Researcher: The target is a VapC family toxin from a Hymenobacter type II toxin-antitoxin system.

Its sequence is: MRALLDTNIIIEFWKKNPLMLRHLQVFVPNGFIISAATEAELIVGALNRADLQKIRQDLQLLEVLPLTPAISQLTSDLLVKYTLSHCLSFTDALIAATALHHRLPLFTLNRKDFHYIAGL

The starting nanobody is: QVQLQESGGGLVQPGGSLTLSCAASGYTGSIAVTGWFRQAPGKENEGVAAILIGYGLTTYADSVKGRFTISRDNAKDTVYLRMNSLKPEDTAIYYCASWKRLTFRSSEADYWGQGTQVTVSS

Computed backbone of the complex, before any changes:
């Protein structure tokens, strides 16, 4: 099964949360896939230089889907549609746009932050 | 580089058990996933089981789920495939493979073993 994993999924995976590890079993055959927005959020979360180096090493184990002009446009379209009605954030819009562009399901702990987006 | 050596194959009766070993040597700290593929005569490679090093997360093909168990001995850099309730359909050459990324796709494997034959027949 292929899915786009959001930021909190990766954080719990890195903490070795037993429930999260159990949920992630179905994705192992095809690898763990994240958006460039998730990559950036993980990097920004670094506490110091040593932590940043660890994060960069761990990110090399993941497949990162890059931002593209098409994803950028879709992000803007999602924000126009949902920022006022549902408080869609910039980062969540980027993640959702990446999932929609690649026709991937989104795996998230915060389903309420994404469920209203058409086609997701 | 990393070298993978399988062992433990052989001939067994239906319903029997075997344990395969995949011993890794060389620069093994780069390995993120170790897993097993099998190839029966006239068939394509089939992913059997994989384990994510350091996380203990495992996955299995539906055809072996509940019968096979993958595990790792960190002290020996060795991954095991315990095969119980073996069927004639399990007859194949079993290959160990390893990845530097968290993936189990055969086209992306960084290292392969030589293979070990498992035969299940009366």
């Amino acid at each position: 099964m292929r899915a786009l994993l959001d930021t909190n999924i990766i954080i719990e995976f890195w903490k070795k949360n037993p429930l999260m590890l159990r949920h992630l079993q179905v994705f192992v055959p095809n690898g763990f896939i994240i958006s460039a927005a998730t990559e950036a959020e993980l990097i920004v979360g670094a506490l110091n230089r040593a932590d940043l180096q660890k994060i960069r090493q761990d990110l090399q184990l993941l497949e990162v889907l890059p931002l593209t002009p098409a994803i950028s446009q879709l992000t803007s379209d999602l924000l126009v549609k949902y920022t006022l009605s549902h408080c869609l954030s910039f980062t969540d819009a980027l993640i959702a746009a990446t999932a929609l562009h690649h026709r991937l399901p989104l795996f998230t702990l915060n389903r309420k932050d994404f469920h209203y987006i058409a086609g997701l | 580089q990393v070298q993978l050596q399988e062992s433990g194959g052989g001939l067994v009766q239906p319903g029997g058990s075997l344990t395969l070993s995949c011993a890794a040597s060389g620069y093994t700290g780069s390995i993120a996933v170790t897993g097993w593929f099998r190839q029966a005569p006239g068939k394509e490679n089939e992913g059997v089981a994989a384990i994510l090093i350091g996380y203990g997360l495992t996955t299995y093909a539906d055809s072996v789920k509940g019968r096979f168990t993958i595990s790792r001995d960190n002290a020996k850099d060795t991954v095991y495939l315990r095969m119980n309730s073996l069927k004639p359909e399990d007859t194949a050459i079993y290959y160990c493979a390893s990845w530097k990324r968290l993936t189990f796709r055969s086209s992306e494997a960084d290292y392969w073993g030589q293979g070990t034959q498992v035969t299940v027949s009366s």

Where do they meet?

Modeller: The site is a largely hydrophobic patch of helices and loops around target Phe13, Leu21, Val28, Phe32 and Leu61, covered by the nanobody's CDR2 and CDR3 loops. All structures and effects on binding here are computed predictions, not measurements.

Researcher: What do the nanobody changes p.Leu57Met and p.Arg101Phe do?

Modeller: The calculation disfavors them. Leu57 in CDR2 lies against target Leu21, Leu24, Gln25 and Val28, and Arg101 in CDR3 against target Leu61. The mutant has no reliable pose, so its contacts are unknown.

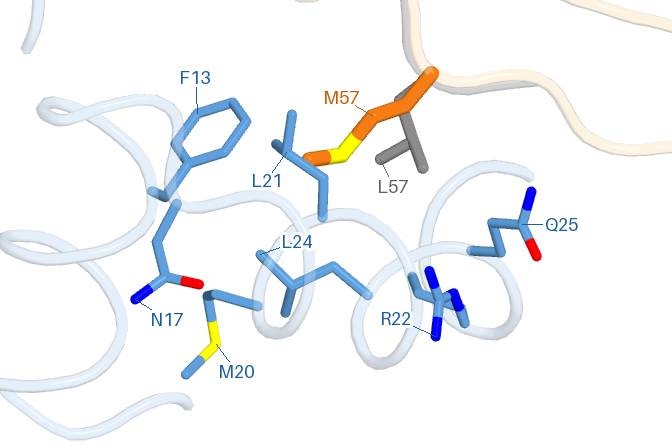
Change p.Leu57Met overlaid on the earlier pose near target Leu21 and Gln25, with the old side chain gray, the new orange and the target's residues blue. Only one of the repeated predictions is pictured each time, with dashes for its possible hydrogen bonds; the discussion ignores those that don't recur across predictions.

Researcher: And p.Leu57Ile with p.Arg101Lys?

Modeller: Predicted affinity is about level, so the start remains the working design. Ile57 trades target Leu24 and Val28 for Phe13, and Lys101 hydrogen-bonds to the target's Gln60 backbone. Losses may offset that: Leu52 leaves target Phe13, and Thr58 loses its hydrogen bond to target Gln25.

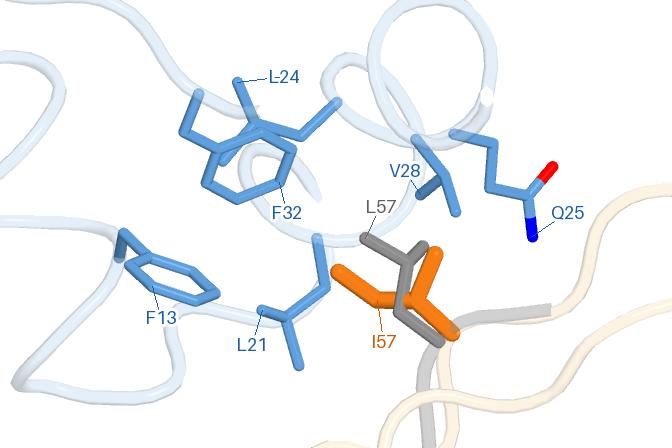
Change p.Leu57Ile near target Phe13, Leu21 and Gln25.

Researcher: What about p.Leu52Glu with p.Leu102Phe?

Modeller: That mutant comes out behind in the prediction, with uncertain placement. Leu52 in CDR2 and Leu102 in CDR3 both touch target Phe13 and Phe32. Burying a carboxylate there is plausibly costly, though neither change is isolated.

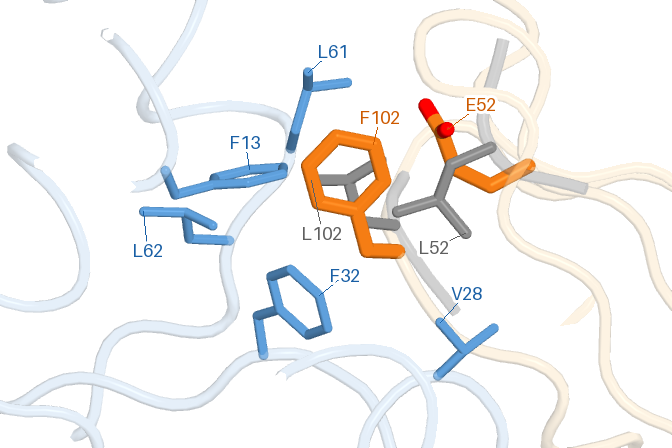
Changes p.Leu52Glu and p.Leu102Phe near target Phe13 and Phe32.

Researcher: And p.Gly54Tyr with p.Tyr55Arg, in CDR2?

Modeller: Predicted affinity decreases. The Gly54 backbone hydrogen-bonds to target Lys16, while Tyr55 rests on target Phe13 and Lys16. No dependable pose emerges, but losing glycine might strain the loop, and arginine might repel that lysine.

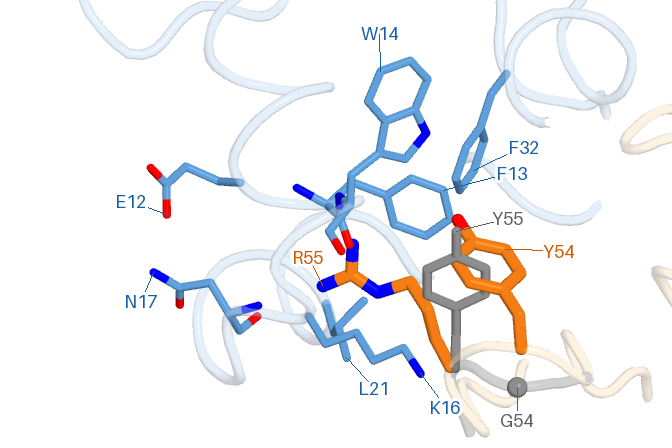
Changes p.Gly54Tyr and p.Tyr55Arg overlaid on the earlier pose near target Phe13 and Lys16.

Researcher: How about p.Arg101Leu with p.Arg105His?

Modeller: A weaker binder is expected. Arg105 in CDR3 forms a salt bridge with target Glu63 and hydrogen-bonds to the target's Asn30 backbone. Shorter, mostly neutral histidine may do neither, although the mutant's geometry is unresolved.

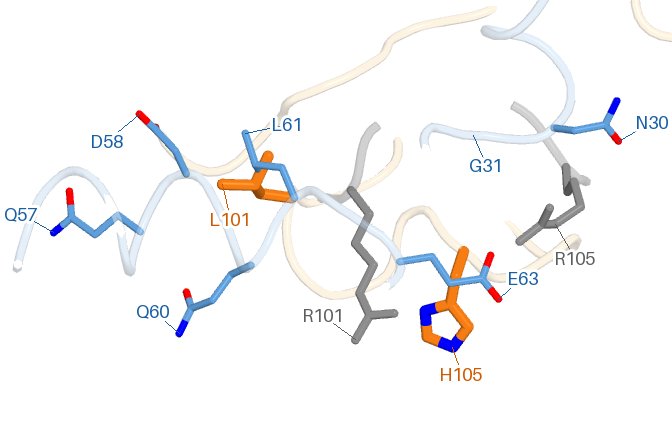
Changes p.Arg101Leu and p.Arg105His overlaid on the earlier pose near target Asn30, Leu61 and Glu63.

Researcher: And p.Arg101Tyr with p.Leu102Tyr?

Modeller: The pair is predicted to destabilize the complex. Both original residues touch target Leu61, and Leu102 makes backbone hydrogen bonds with target Phe32 and Leu61. Without a trustworthy pose, contacts cannot explain the decline.

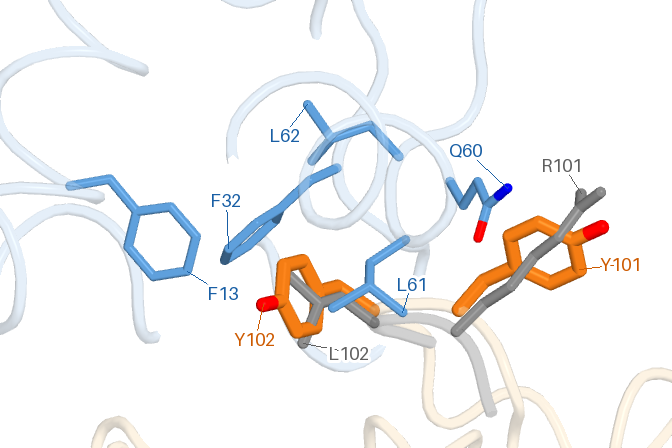
Changes p.Arg101Tyr and p.Leu102Tyr near target Phe32 and Leu61.

Researcher: What of p.Tyr55Leu with p.Thr103Tyr?

Modeller: This is disfavored by the calculation, and its placement is unclear. It removes the ring lying on target Phe13 and Lys16, and adds bulk where Thr103 in CDR3 only grazes target Val28 through Gly31. Either could hurt.

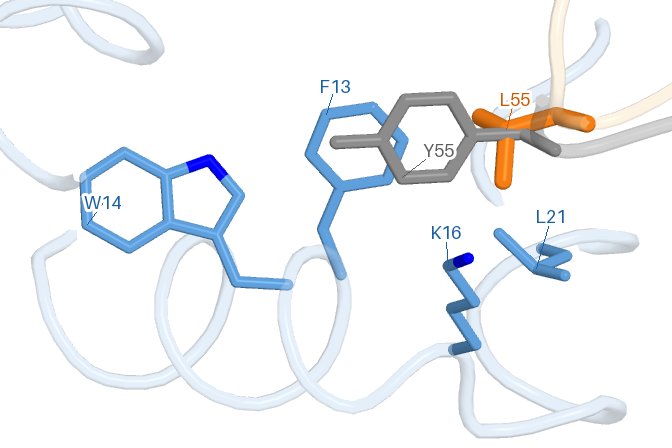
Change p.Tyr55Leu near target Phe13, Trp14 and Lys16.

Researcher: And p.Leu57Val with p.Leu102Tyr?

Modeller: Predicted affinity increases, making this the working design. Tyr102 keeps the backbone bonds and the packing against target Phe13, Phe32 and Leu61, and also reaches target Leu62. Smaller Val57 retains only target Leu21 and Gln25, and Thr58 loses its hydrogen bond. The ring may fill the hydrophobic patch better, which would mean its earlier setback depends on the residues at 101 or 57.

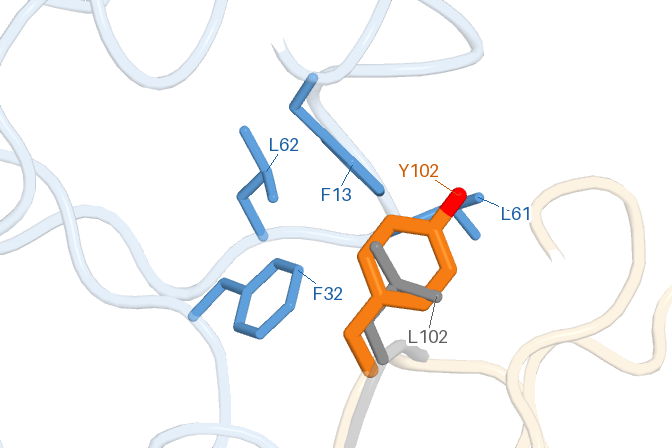
Change p.Leu102Tyr near target Phe13, Phe32, Leu61 and Leu62.

Researcher: What do p.Arg101Lys and p.Tyr102Leu do?

Modeller: They come out behind in the prediction. Lys101 keeps target Leu61 and adds a hydrogen bond to the target's Gln60 backbone, but Leu102 falls short of target Leu62. That suggests the ring's reach matters.

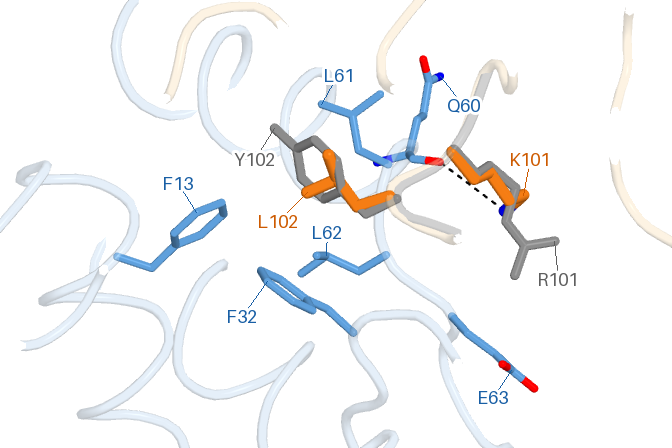
Changes p.Arg101Lys and p.Tyr102Leu near target Gln60, Leu61 and Leu62.

Researcher: And p.Val57Leu with p.Lys100Arg?

Modeller: The calculation disfavors this mutant. Leu57 regains target Leu24 and Val28, and the Thr58 bond returns, while Thr59 loses target Pro29. Either residue at CDR3 position 100 only brushes target Leu61. The contacts offer no clear explanation.

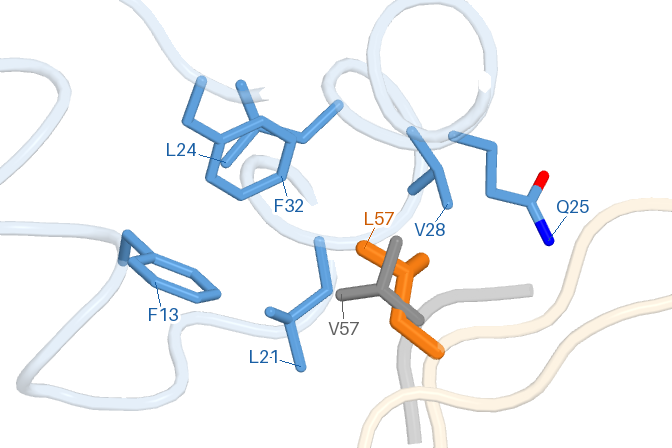
Change p.Val57Leu near target Leu21, Leu24, Gln25 and Val28.

Researcher: How about p.Leu52Lys with p.Tyr55Val?

Modeller: Predicted affinity decreases sharply, and no credible pose remains. Lysine puts a charge where Leu52 meets target Phe13, Val28 and Phe32. Valine is probably too small to replace Tyr55, which spans target Phe13, Trp14, Lys16 and Leu21 in the working design.

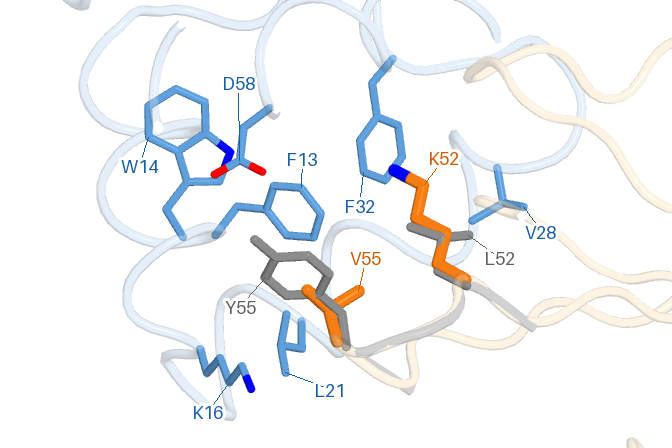
Changes p.Leu52Lys and p.Tyr55Val overlaid on the earlier pose near target Phe13, Lys16 and Phe32.

Researcher: And p.Tyr55Val with p.Tyr102Trp?

Modeller: This is expected to be a far weaker binder, and it cannot be placed reliably. The Tyr55 ring is lost again, and tryptophan may overfill the space by target Phe32 and Leu62. Their effects cannot be separated.

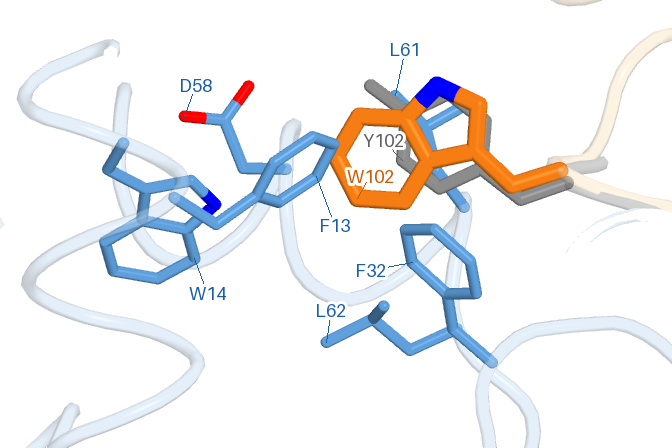
Change p.Tyr102Trp near target Phe13, Phe32 and Leu62.

Researcher: What about p.Trp99Tyr with p.Ser107Asp, in CDR3?

Modeller: They are predicted to stabilize the complex, and both join the working design. Neither position touches the target consistently, before or after, so contacts do not explain the gain.

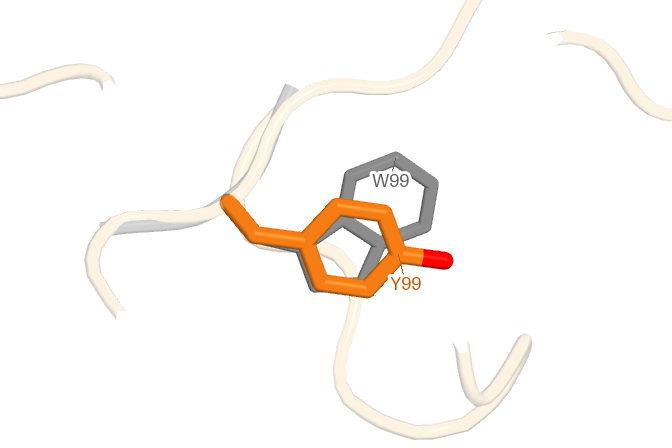
Change p.Trp99Tyr, with no target residue near enough to draw.

Researcher: And p.Lys100Leu with p.Arg101Leu?

Modeller: The mutant falls far behind in the prediction, without a settled pose. Lys100 skims target Leu61 and Arg101 leans on it. Replacing two charged residues with hydrophobic ones might disturb the loop.

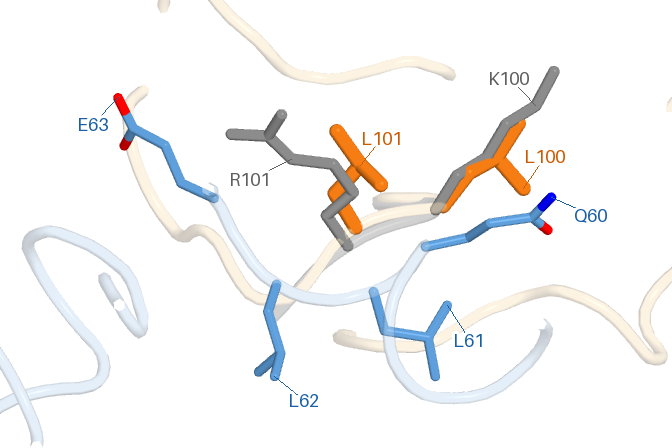
Changes p.Lys100Leu and p.Arg101Leu overlaid on the earlier pose near target Leu61 and Glu63.

Researcher: What of p.Leu52Ile with p.Ser106Glu?

Modeller: The calculation favors the pair, and both are carried forward. Ile52 keeps target Val28 and Phe32 but gives up Phe13, while CDR3 position 106 has no lasting contact either way. Position 52 stays hydrophobic, but the source of the gain is unclear.

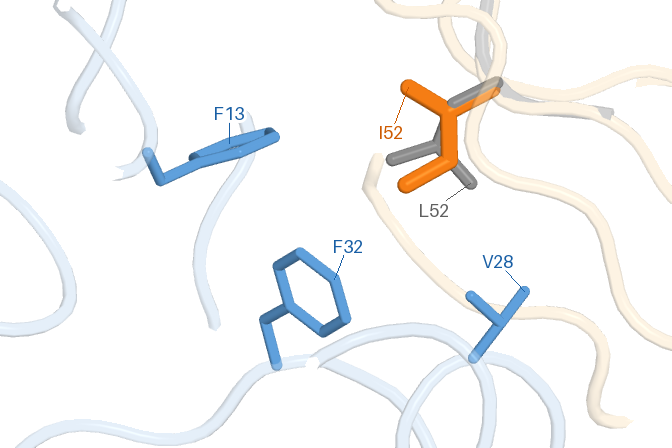
Change p.Leu52Ile near target Phe13, Val28 and Phe32.

Researcher: And p.Gly29Ser with p.Arg101Lys?

Modeller: Predicted affinity is essentially unchanged, so neither is kept. CDR1 position 29 makes no consistent contact with either residue. Lys101 stays on target Leu61 and adds hydrogen bonds to the target's Gln60 and Leu62 backbone, without evident benefit.

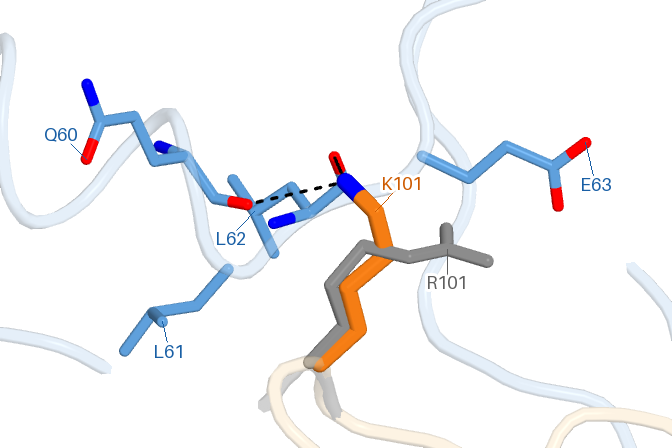
Change p.Arg101Lys near target Gln60, Leu61 and Leu62.

Researcher: Which design is best overall?

Modeller: The one carrying p.Leu52Ile, p.Leu57Val, p.Trp99Tyr, p.Leu102Tyr, p.Ser106Glu and p.Ser107Asp. It comes out far ahead of the start in the prediction, with moderate confidence in its interface.

Its sequence is: QVQLQESGGGLVQPGGSLTLSCAASGYTGSIAVTGWFRQAPGKENEGVAAIIIGYGVTTYADSVKGRFTISRDNAKDTVYLRMNSLKPEDTAIYYCASYKRYTFREDEADYWGQGTQVTVSS

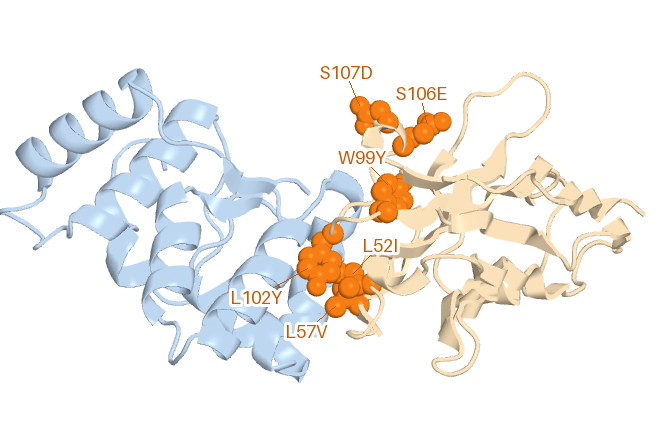
The final complex, target pale blue and nanobody pale orange, with side chains that differ from the start as orange spheres.

Researcher: What does this target want from a binder?

Modeller: The predictions favor hydrophobic cover of the patch, held by backbone hydrogen bonds. In CDR3, that means Tyr102 against target Phe13, Phe32, Leu61 and Leu62, Phe104 on target Val28 and Pro29, Arg105 by target Asn30, and arginine or lysine at 101. In CDR2, it means branched Ile52 and Val57, with Gly54 and aromatic Tyr55 by target Lys16. Tyr99 and acidic residues at 106 and 107 accompany gains without steady contacts.

Disfavored mutants include those with a charge at 52, no ring at 55, a hydrophobic or aromatic residue at 101, or tryptophan at 102. Because the changes all come in pairs, each single-position preference remains an inference.